Mutating a minibinder against a lipocalin-like domain-containing protein from Dysgonomonas

Target sequence: MAFSIGLFMLSCDGDENPPTSTIEGHWIYTATKVDISVTDPALKAKVEEYIKQNVISEHTSYEFKNDKTYYYYLNFADPLKGKYKMQDKDYATLDDSRGLKKVICEDPLIYVQSDLKSQIAKDLKISENKIIEATITEVFEKGLKPSN

Starting binder sequence: LRRLRRLLRALRRFLRENLERYSLERLARLVVELVRRFFRENEGVEEVEVRVSVEVVEGDDEVIVYTSISITRTDGSRIYFYFPFLRFPRRRRQ

Backbone model:
Amino acid sequence: MAFSIGLFMLSCDGDENPPTSTIEGHWIYTATKVDISVTDPALKAKVEEYIKQNVISEHTSYEFKNDKTYYYYLNFADPLKGKYKMQDKDYATLDDSRGLKKVICEDPLIYVQSDLKSQIAKDLKISENKIIEATITEVFEKGLKPSN
Amino acid sequence: LRRLRRLLRALRRFLRENLERYSLERLARLVVELVRRFFRENEGVEEVEVRVSVEVVEGDDEVIVYTSISITRTDGSRIYFYFPFLRFPRRRRQ
Repeated sequence: MAFSIGLFMLSCDGDENPPTSTIEGHWIYTATKVDISVTDPALKAKVEEYIKQNVISEHTSYEFKNDKTYYYYLNFADPLKGKYKMQDKDYATLDDSRGLKKVICEDPLIYVQSDLKSQIAKDLKISENKIIEATITEVFEKGLKPSN
Repeated sequence: LRRLRRLLRALRRFLRENLERYSLERLARLVVELVRRFFRENEGVEEVEVRVSVEVVEGDDEVIVYTSISITRTDGSRIYFYFPFLRFPRRRRQ
């Protein structure tokens, strides 16, 4: 009876059904997918090396809270704090100093995606139109003891 | 993303079921075969080349499997998959 009790206890005016709560909790990094396509084969190795050296991180996690804030943990540094907005049941956007990222929720995983074309173009000092695709998807799984 | 989720699940299941059955070297080779079969059987993958690298690191309390996959498609685009922390507890029994 959690659904009925939850709605009643919330007493939110104008609220739709409570979210099914697929994003809240602590999420531990598990995998990365990178999609790369460039117009010039001579650039391919350079772009790939840039991503390998500068983009992929292995000791990361996210903590999403019910107050629409989140923390991004990288190694043992102080966490990055941001705000998220659910765009629908399974889709959110993140807003912090790293720029805009998309979250796709697909229990028991979340996928955090971002477009790297501008970053790569800037850092490698090349025209952005030489990069057809540069998408990173980071995969996170729910921690053993999520903090709701 | 469906393909990535299925591959991750298949790798974890395989490793969970077989970690104690094989030497680490053999386990690594079997993971390579699993990954290659996965992409071959996952119809419509237009790849020219699939490179798979697997490293298995043994610690006192766990085994860590590092898997990286590089796929080059017929249009020259590249996809990378990195699974650097497939961790499995290992009980060292006397």

All structures and binding effects described here are computed predictions, and none has been measured.

1. The starting binder is the first parent sequence. Its L8, in helix 1, grazes target T30, L109 and V139, while its Y66, in strand 2, makes no steady contact. Is the L8K/Y66H variant predicted to weaken or strengthen association? It greatly weakens it, leaving no reliable pose. A charge beside the target's nonpolar L109 and V139 may be costly, but either mutation could be responsible.

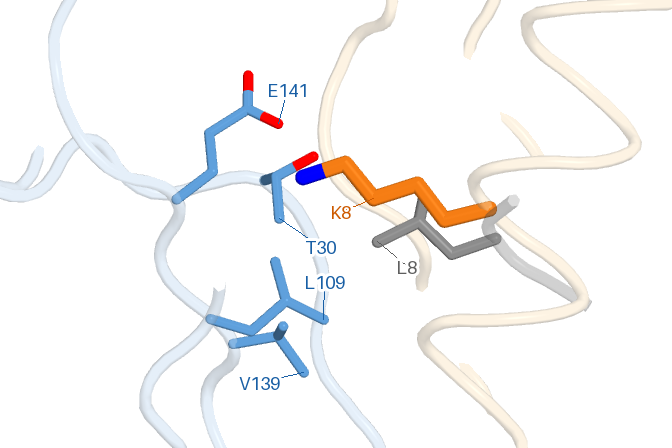
L8K laid onto the parent's pose near target T30, L109 and V139, with the old side chain gray, the new one orange and target residues blue. These views use one predicted model apiece and draw its polar contacts as dashes; only those that persist from model to model count as bonds in the text.

2. Binder Y80, in strand 3, pairs backbones with target V34, lies against V34, I36 and E48, and hydrogen-bonds to E48. What verdict describes the predicted binding consequence of Y80T? Decline, and a steep one. The binder finds no dependable placement. Threonine suits a strand, but is probably too short to cover the surface that the ring fills in this pose.

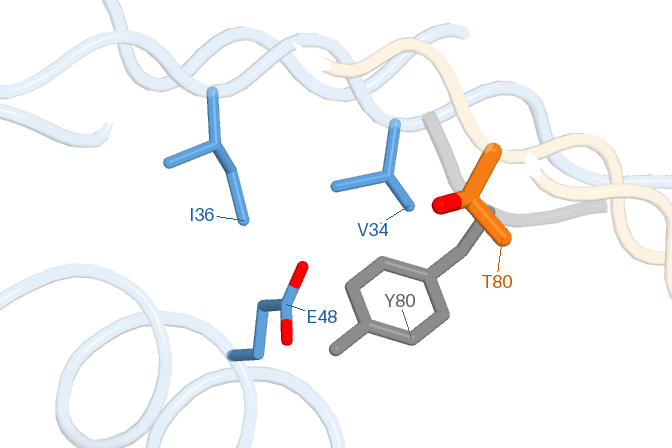
Y80T with target V34, I36 and E48.

3. Further along strand 3, binder Y82 pairs backbones with target T32 and rests against I56. Would Y82R hurt the binder's predicted grip? Yes, severely, and no convincing complex emerges. A flexible, charged arginine is presumably a poor substitute for an aromatic ring beside the target's nonpolar I56.

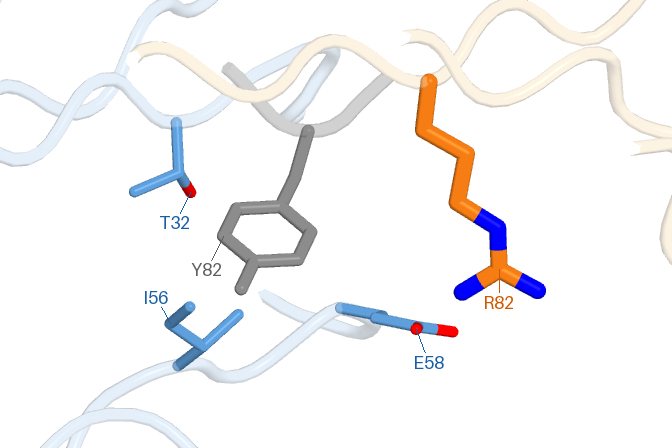
Y82R laid onto the parent's pose near target T32, I56 and E58.

4. The binder's N-terminal L1 contacts target I104 and Y111, its L8 brushes T30, L109 and V139, and its F81, in strand 3, lies against K33. How would you summarise the effect of L1G/L8D/F81K? Predicted binding is sharply reduced, and the pose becomes uncertain. Each mutation removes a hydrophobic side chain, and K81 may also repel target K33, but their effects cannot be separated.

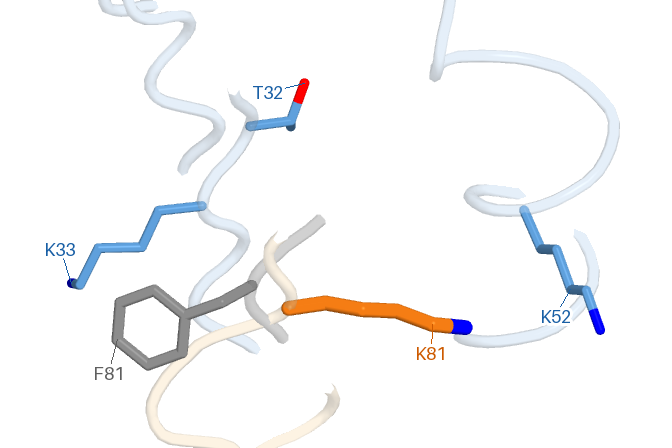
F81K laid onto the parent's pose near target T32, K33 and K52.

5. In strand 3, binder I79 touches target K33 and binder F83 touches A31. How does predicted affinity change with I79T/F83N? It rises, and this variant becomes the parent sequence. Both contacts survive, and T79 adds a hydrogen bond to target D35. Threonine keeps isoleucine's branched shape while offering the carboxylate a hydroxyl, which may explain the gain, although N83 could also contribute.

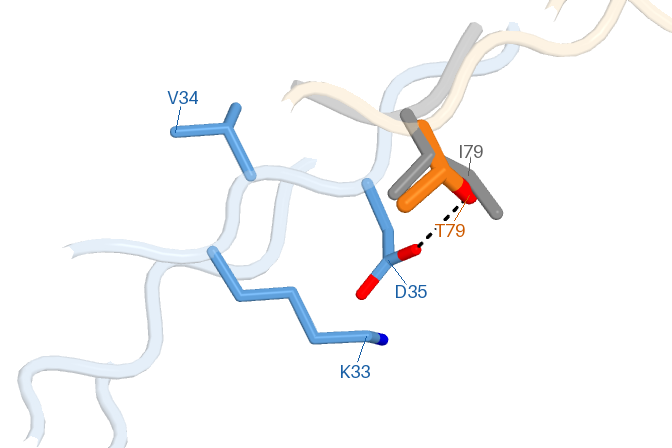
I79T with target K33, V34 and D35.

6. Binder L1 now leans on target Y111. Does L1K weaken or strengthen the modelled association? It weakens it, and no trustworthy pose remains. Since this is the only mutation, the spot beside the target's aromatic ring appears to prefer a nonpolar side chain to a charged one.

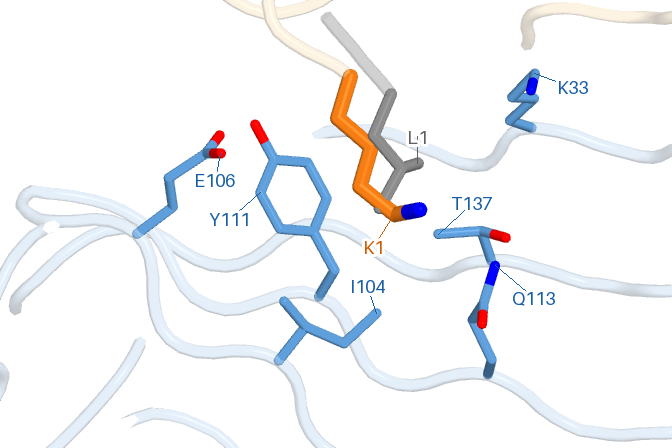
L1K with target K33, I104, E106 and Y111.

7. Binder L1, F81 and N83 touch target Y111, K33 and A31, respectively. What change in binding is expected from L1M/F81Y/N83Y? None, essentially, so the parent sequence stays. Each new residue keeps its predecessor's partner, and M1 also reaches target T137. Methionine plausibly preserves the nonpolar contact, though opposing effects among the mutations could cancel.

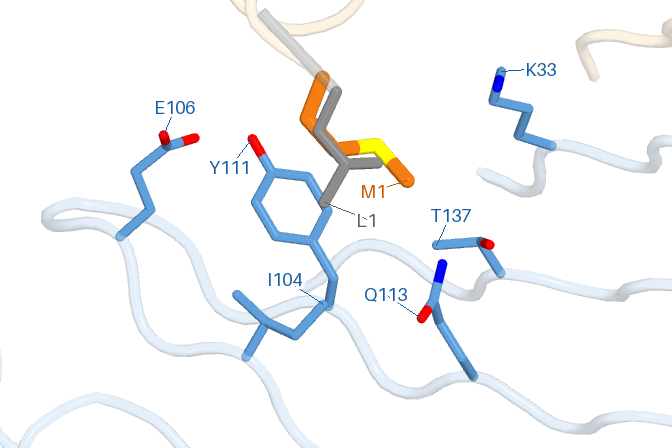
L1M with target I104, Y111 and T137.

8. Binder T72, in strand 2, has no steady contact. Binder Y82 pairs with target T32, touches I56 and hydrogen-bonds to E58, while binder F85 lies against Y29, T30 and E58. Would T72I/Y82H/F85N hurt the predicted grip? Yes, it would weaken it. I72 only skims target K44. H82 keeps T32 and E58 but loses I56, and N85 touches T30 and bonds to the Y29 backbone but leaves E58. Reduced aromatic coverage may outweigh the new contacts, though no mutation can be singled out.

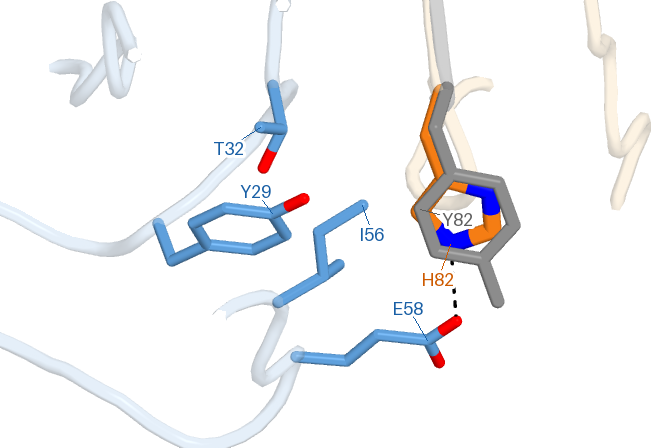
Y82H with target Y29, T32, I56 and E58.

9. Binder R5, in helix 1, forms a salt bridge with target E106 and a hydrogen bond to the D107 backbone. What is the predicted consequence of R5K? Binding is about unaltered, and the parent sequence keeps R5. K5 retains the D107 bond and touches target L109, but loses the salt bridge. Either positive residue seems acceptable beside this acidic stretch.

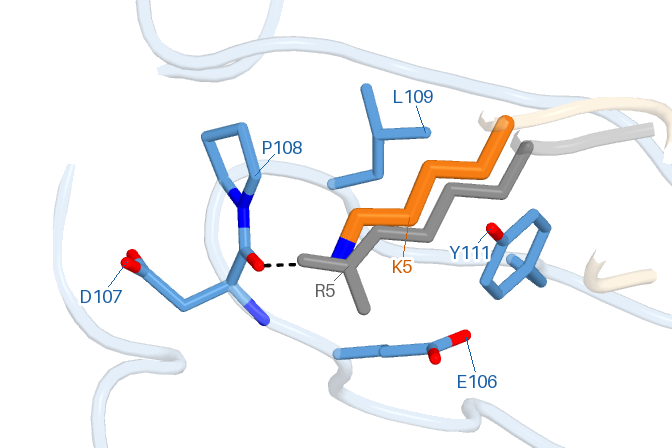
R5K with target E106, D107 and L109.

10. Binder Y82 still pairs with target T32, touches I56 and hydrogen-bonds to E58. What happens to predicted affinity with Y82F? It rises, giving a new parent sequence. The pose shifts, and F82 lies against target K33. Binder T79 takes over the backbone pairing with I36 from R78, suggesting that the strand has slid by one residue and turned different side chains toward the target. R78 gives up its E48 salt bridge but escapes the like charge of K44, while binder L1 gains I104 and L4 gains Y111. Removing the hydroxyl may free the strand to settle into this better alignment.

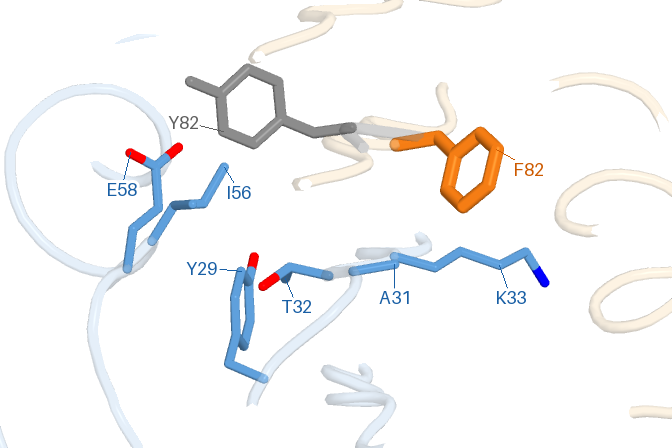
Y82F with target T32, K33, I56 and E58.

11. Binder D60, in a loop, has no steady contact, I64 in strand 2 grazes target H59, and Y80 now lies against K33 and D35. Is D60E/I64T/Y80I predicted to weaken or strengthen association? It strengthens it greatly, and all three mutations enter the parent sequence. Neither E60 nor T64 makes steady contact. I80 touches target K33, and binder R78 gains a salt bridge with D35. Isoleucine may leave room for that bridge, though the credit cannot be assigned. Unlike Y80T, this mutation comes after position 80 has left the I36/E48 surface, where the ring seemed necessary.

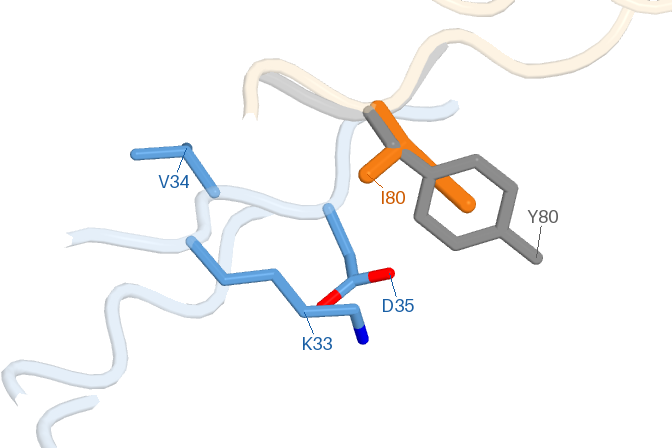
Y80I with target K33, V34 and D35.

12. Binder L1 contacts target I104 and Y111, and binder R78 forms its D35 salt bridge close to the like-charged K33. Which word describes the predicted binding consequence of L1N/R78T? Decline, by a wide margin. N1 keeps only Y111. The pose shifts, with T78 pairing with target I36 and hydrogen-bonding to K44, and T79 returning to K33 and D35. Losing the salt bridge may let the strand slip back toward its earlier alignment, but the polar N1 could also cost binding.

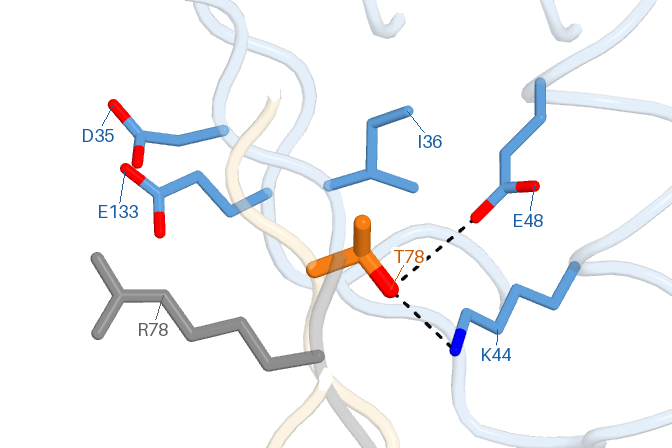
R78T with target D35, I36, K44 and E48.

13. Binder F81 now pairs backbones with target V34 and nestles among I36, E48, I51 and K52. Would F81Y hurt the modelled grip? Yes, badly. The pose shifts, Y81 touches only target K33, and binder L1 and L4 lose I104 and Y111, respectively. The partly hydrophobic pocket probably cannot accommodate the added hydroxyl. The same mutation was tolerated in variant 7, when position 81 faced K33 instead of this pocket.

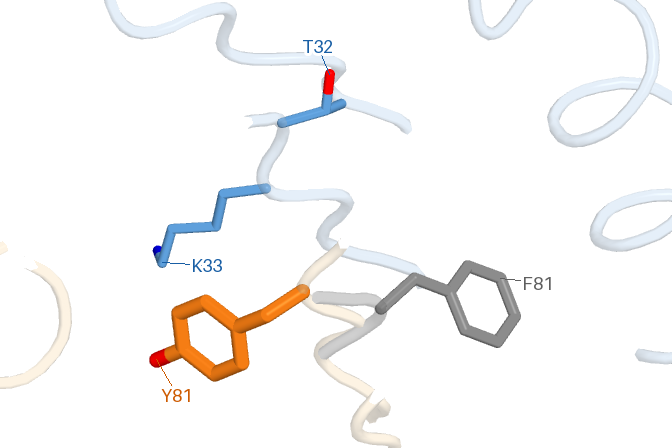
F81Y with target T32 and K33, the old binder laid onto the new pose.

14. In helix 1, binder R3 has no steady contact and L8 rests against target A31. How would you summarise the effect of R3L/L8I? Predicted binding is greatly reduced. L3 still has no steady partner, and I8 keeps A31 and adds V139. Elsewhere, binder L4 trades Y111 for V139, Y66 loses its H59 hydrogen bond, and F81 trades I51 for V34. Branching near the backbone at position 8 may reseat the helix, but these contacts do not clearly explain so large a loss, and L3 may share the blame.

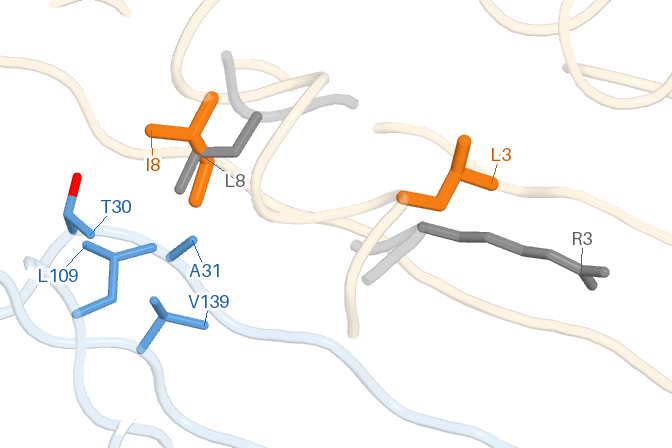
L8I and R3L with target T30, A31, L109 and V139.

15. Binder L1 touches target I104 and Y111, Y66 touches E58 and hydrogen-bonds to H59, and R78 bridges to D35. How does predicted affinity respond to L1N/Y66F/R78T? It falls steeply, so the parent sequence stands. N1 keeps only Y111, F66 makes no steady contact, and the pose shifts as T78 pairs with target I36 and bonds to K44. Binder R5 also loses its E106 salt bridge. L1N/R78T alone gave a similarly large drop, so the cost of removing the Y66 hydroxyl remains unclear.

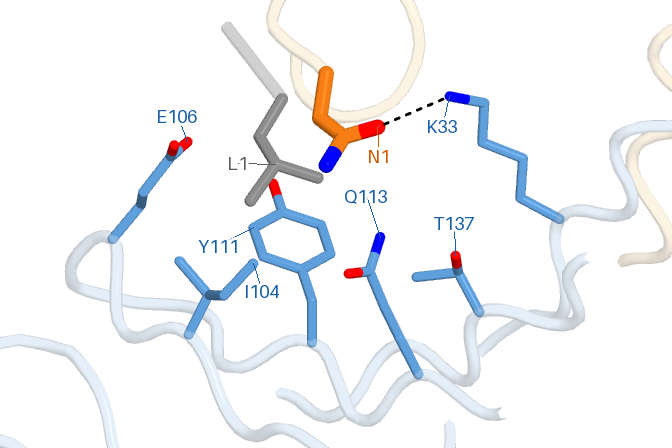
L1N with target I104, E106 and Y111.

The best design is variant 11, which carries D60E, I64T, I79T, Y80I, Y82F and F83N. It has a confidently modelled interface and is predicted to bind far better than the starting binder.

Final binder sequence: LRRLRRLLRALRRFLRENLERYSLERLARLVVELVRRFFRENEGVEEVEVRVSVEVVEGEDEVTVYTSISITRTDGSRTIFFNPFLRFPRRRRQ

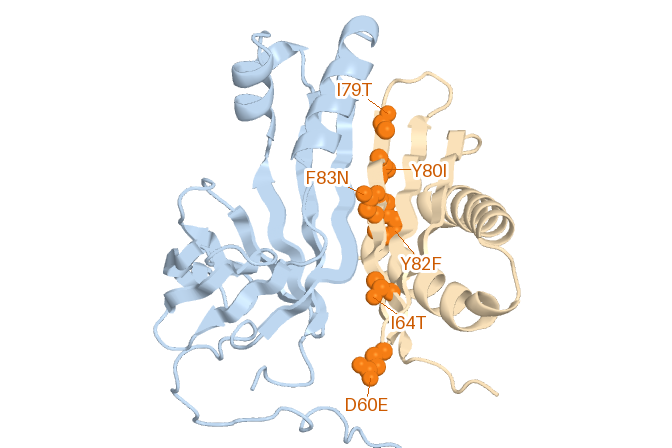
The final complex, with the target pale blue, the binder pale orange and side chains that differ from the start as orange spheres.

The predictions favor a binder strand running along the target's strand edge, with binder T79, F81, N83 and F85 pairing with target I36, V34, T32 and T30, respectively. In this alignment, position 81 needs phenylalanine for the pocket of target I36, E48, I51 and K52. Nonpolar I80 and F82 suit the aliphatic stem of target K33, T79 offers a hydroxyl to E48, and R78 supplies a positive partner for D35. Aromatic F85 and Y66 cover the region around target E58 and H59.

On the helix, the predictions favor nonpolar residues at binder positions 1, 4 and 8, facing target I104, Y111 and A31. Positive side chains at 5 and 12 match target E106 and E141, and lysine also serves at 5.

The predictions argue against lysine at binder position 1, tyrosine at 81 in the final alignment, and threonine at 80 or arginine at 82 in the starting one. Replacing L8 or R78 also looks risky, although neither was changed alone. Because the strand can slide, each side chain is best chosen for the target surface it faces in the current pose.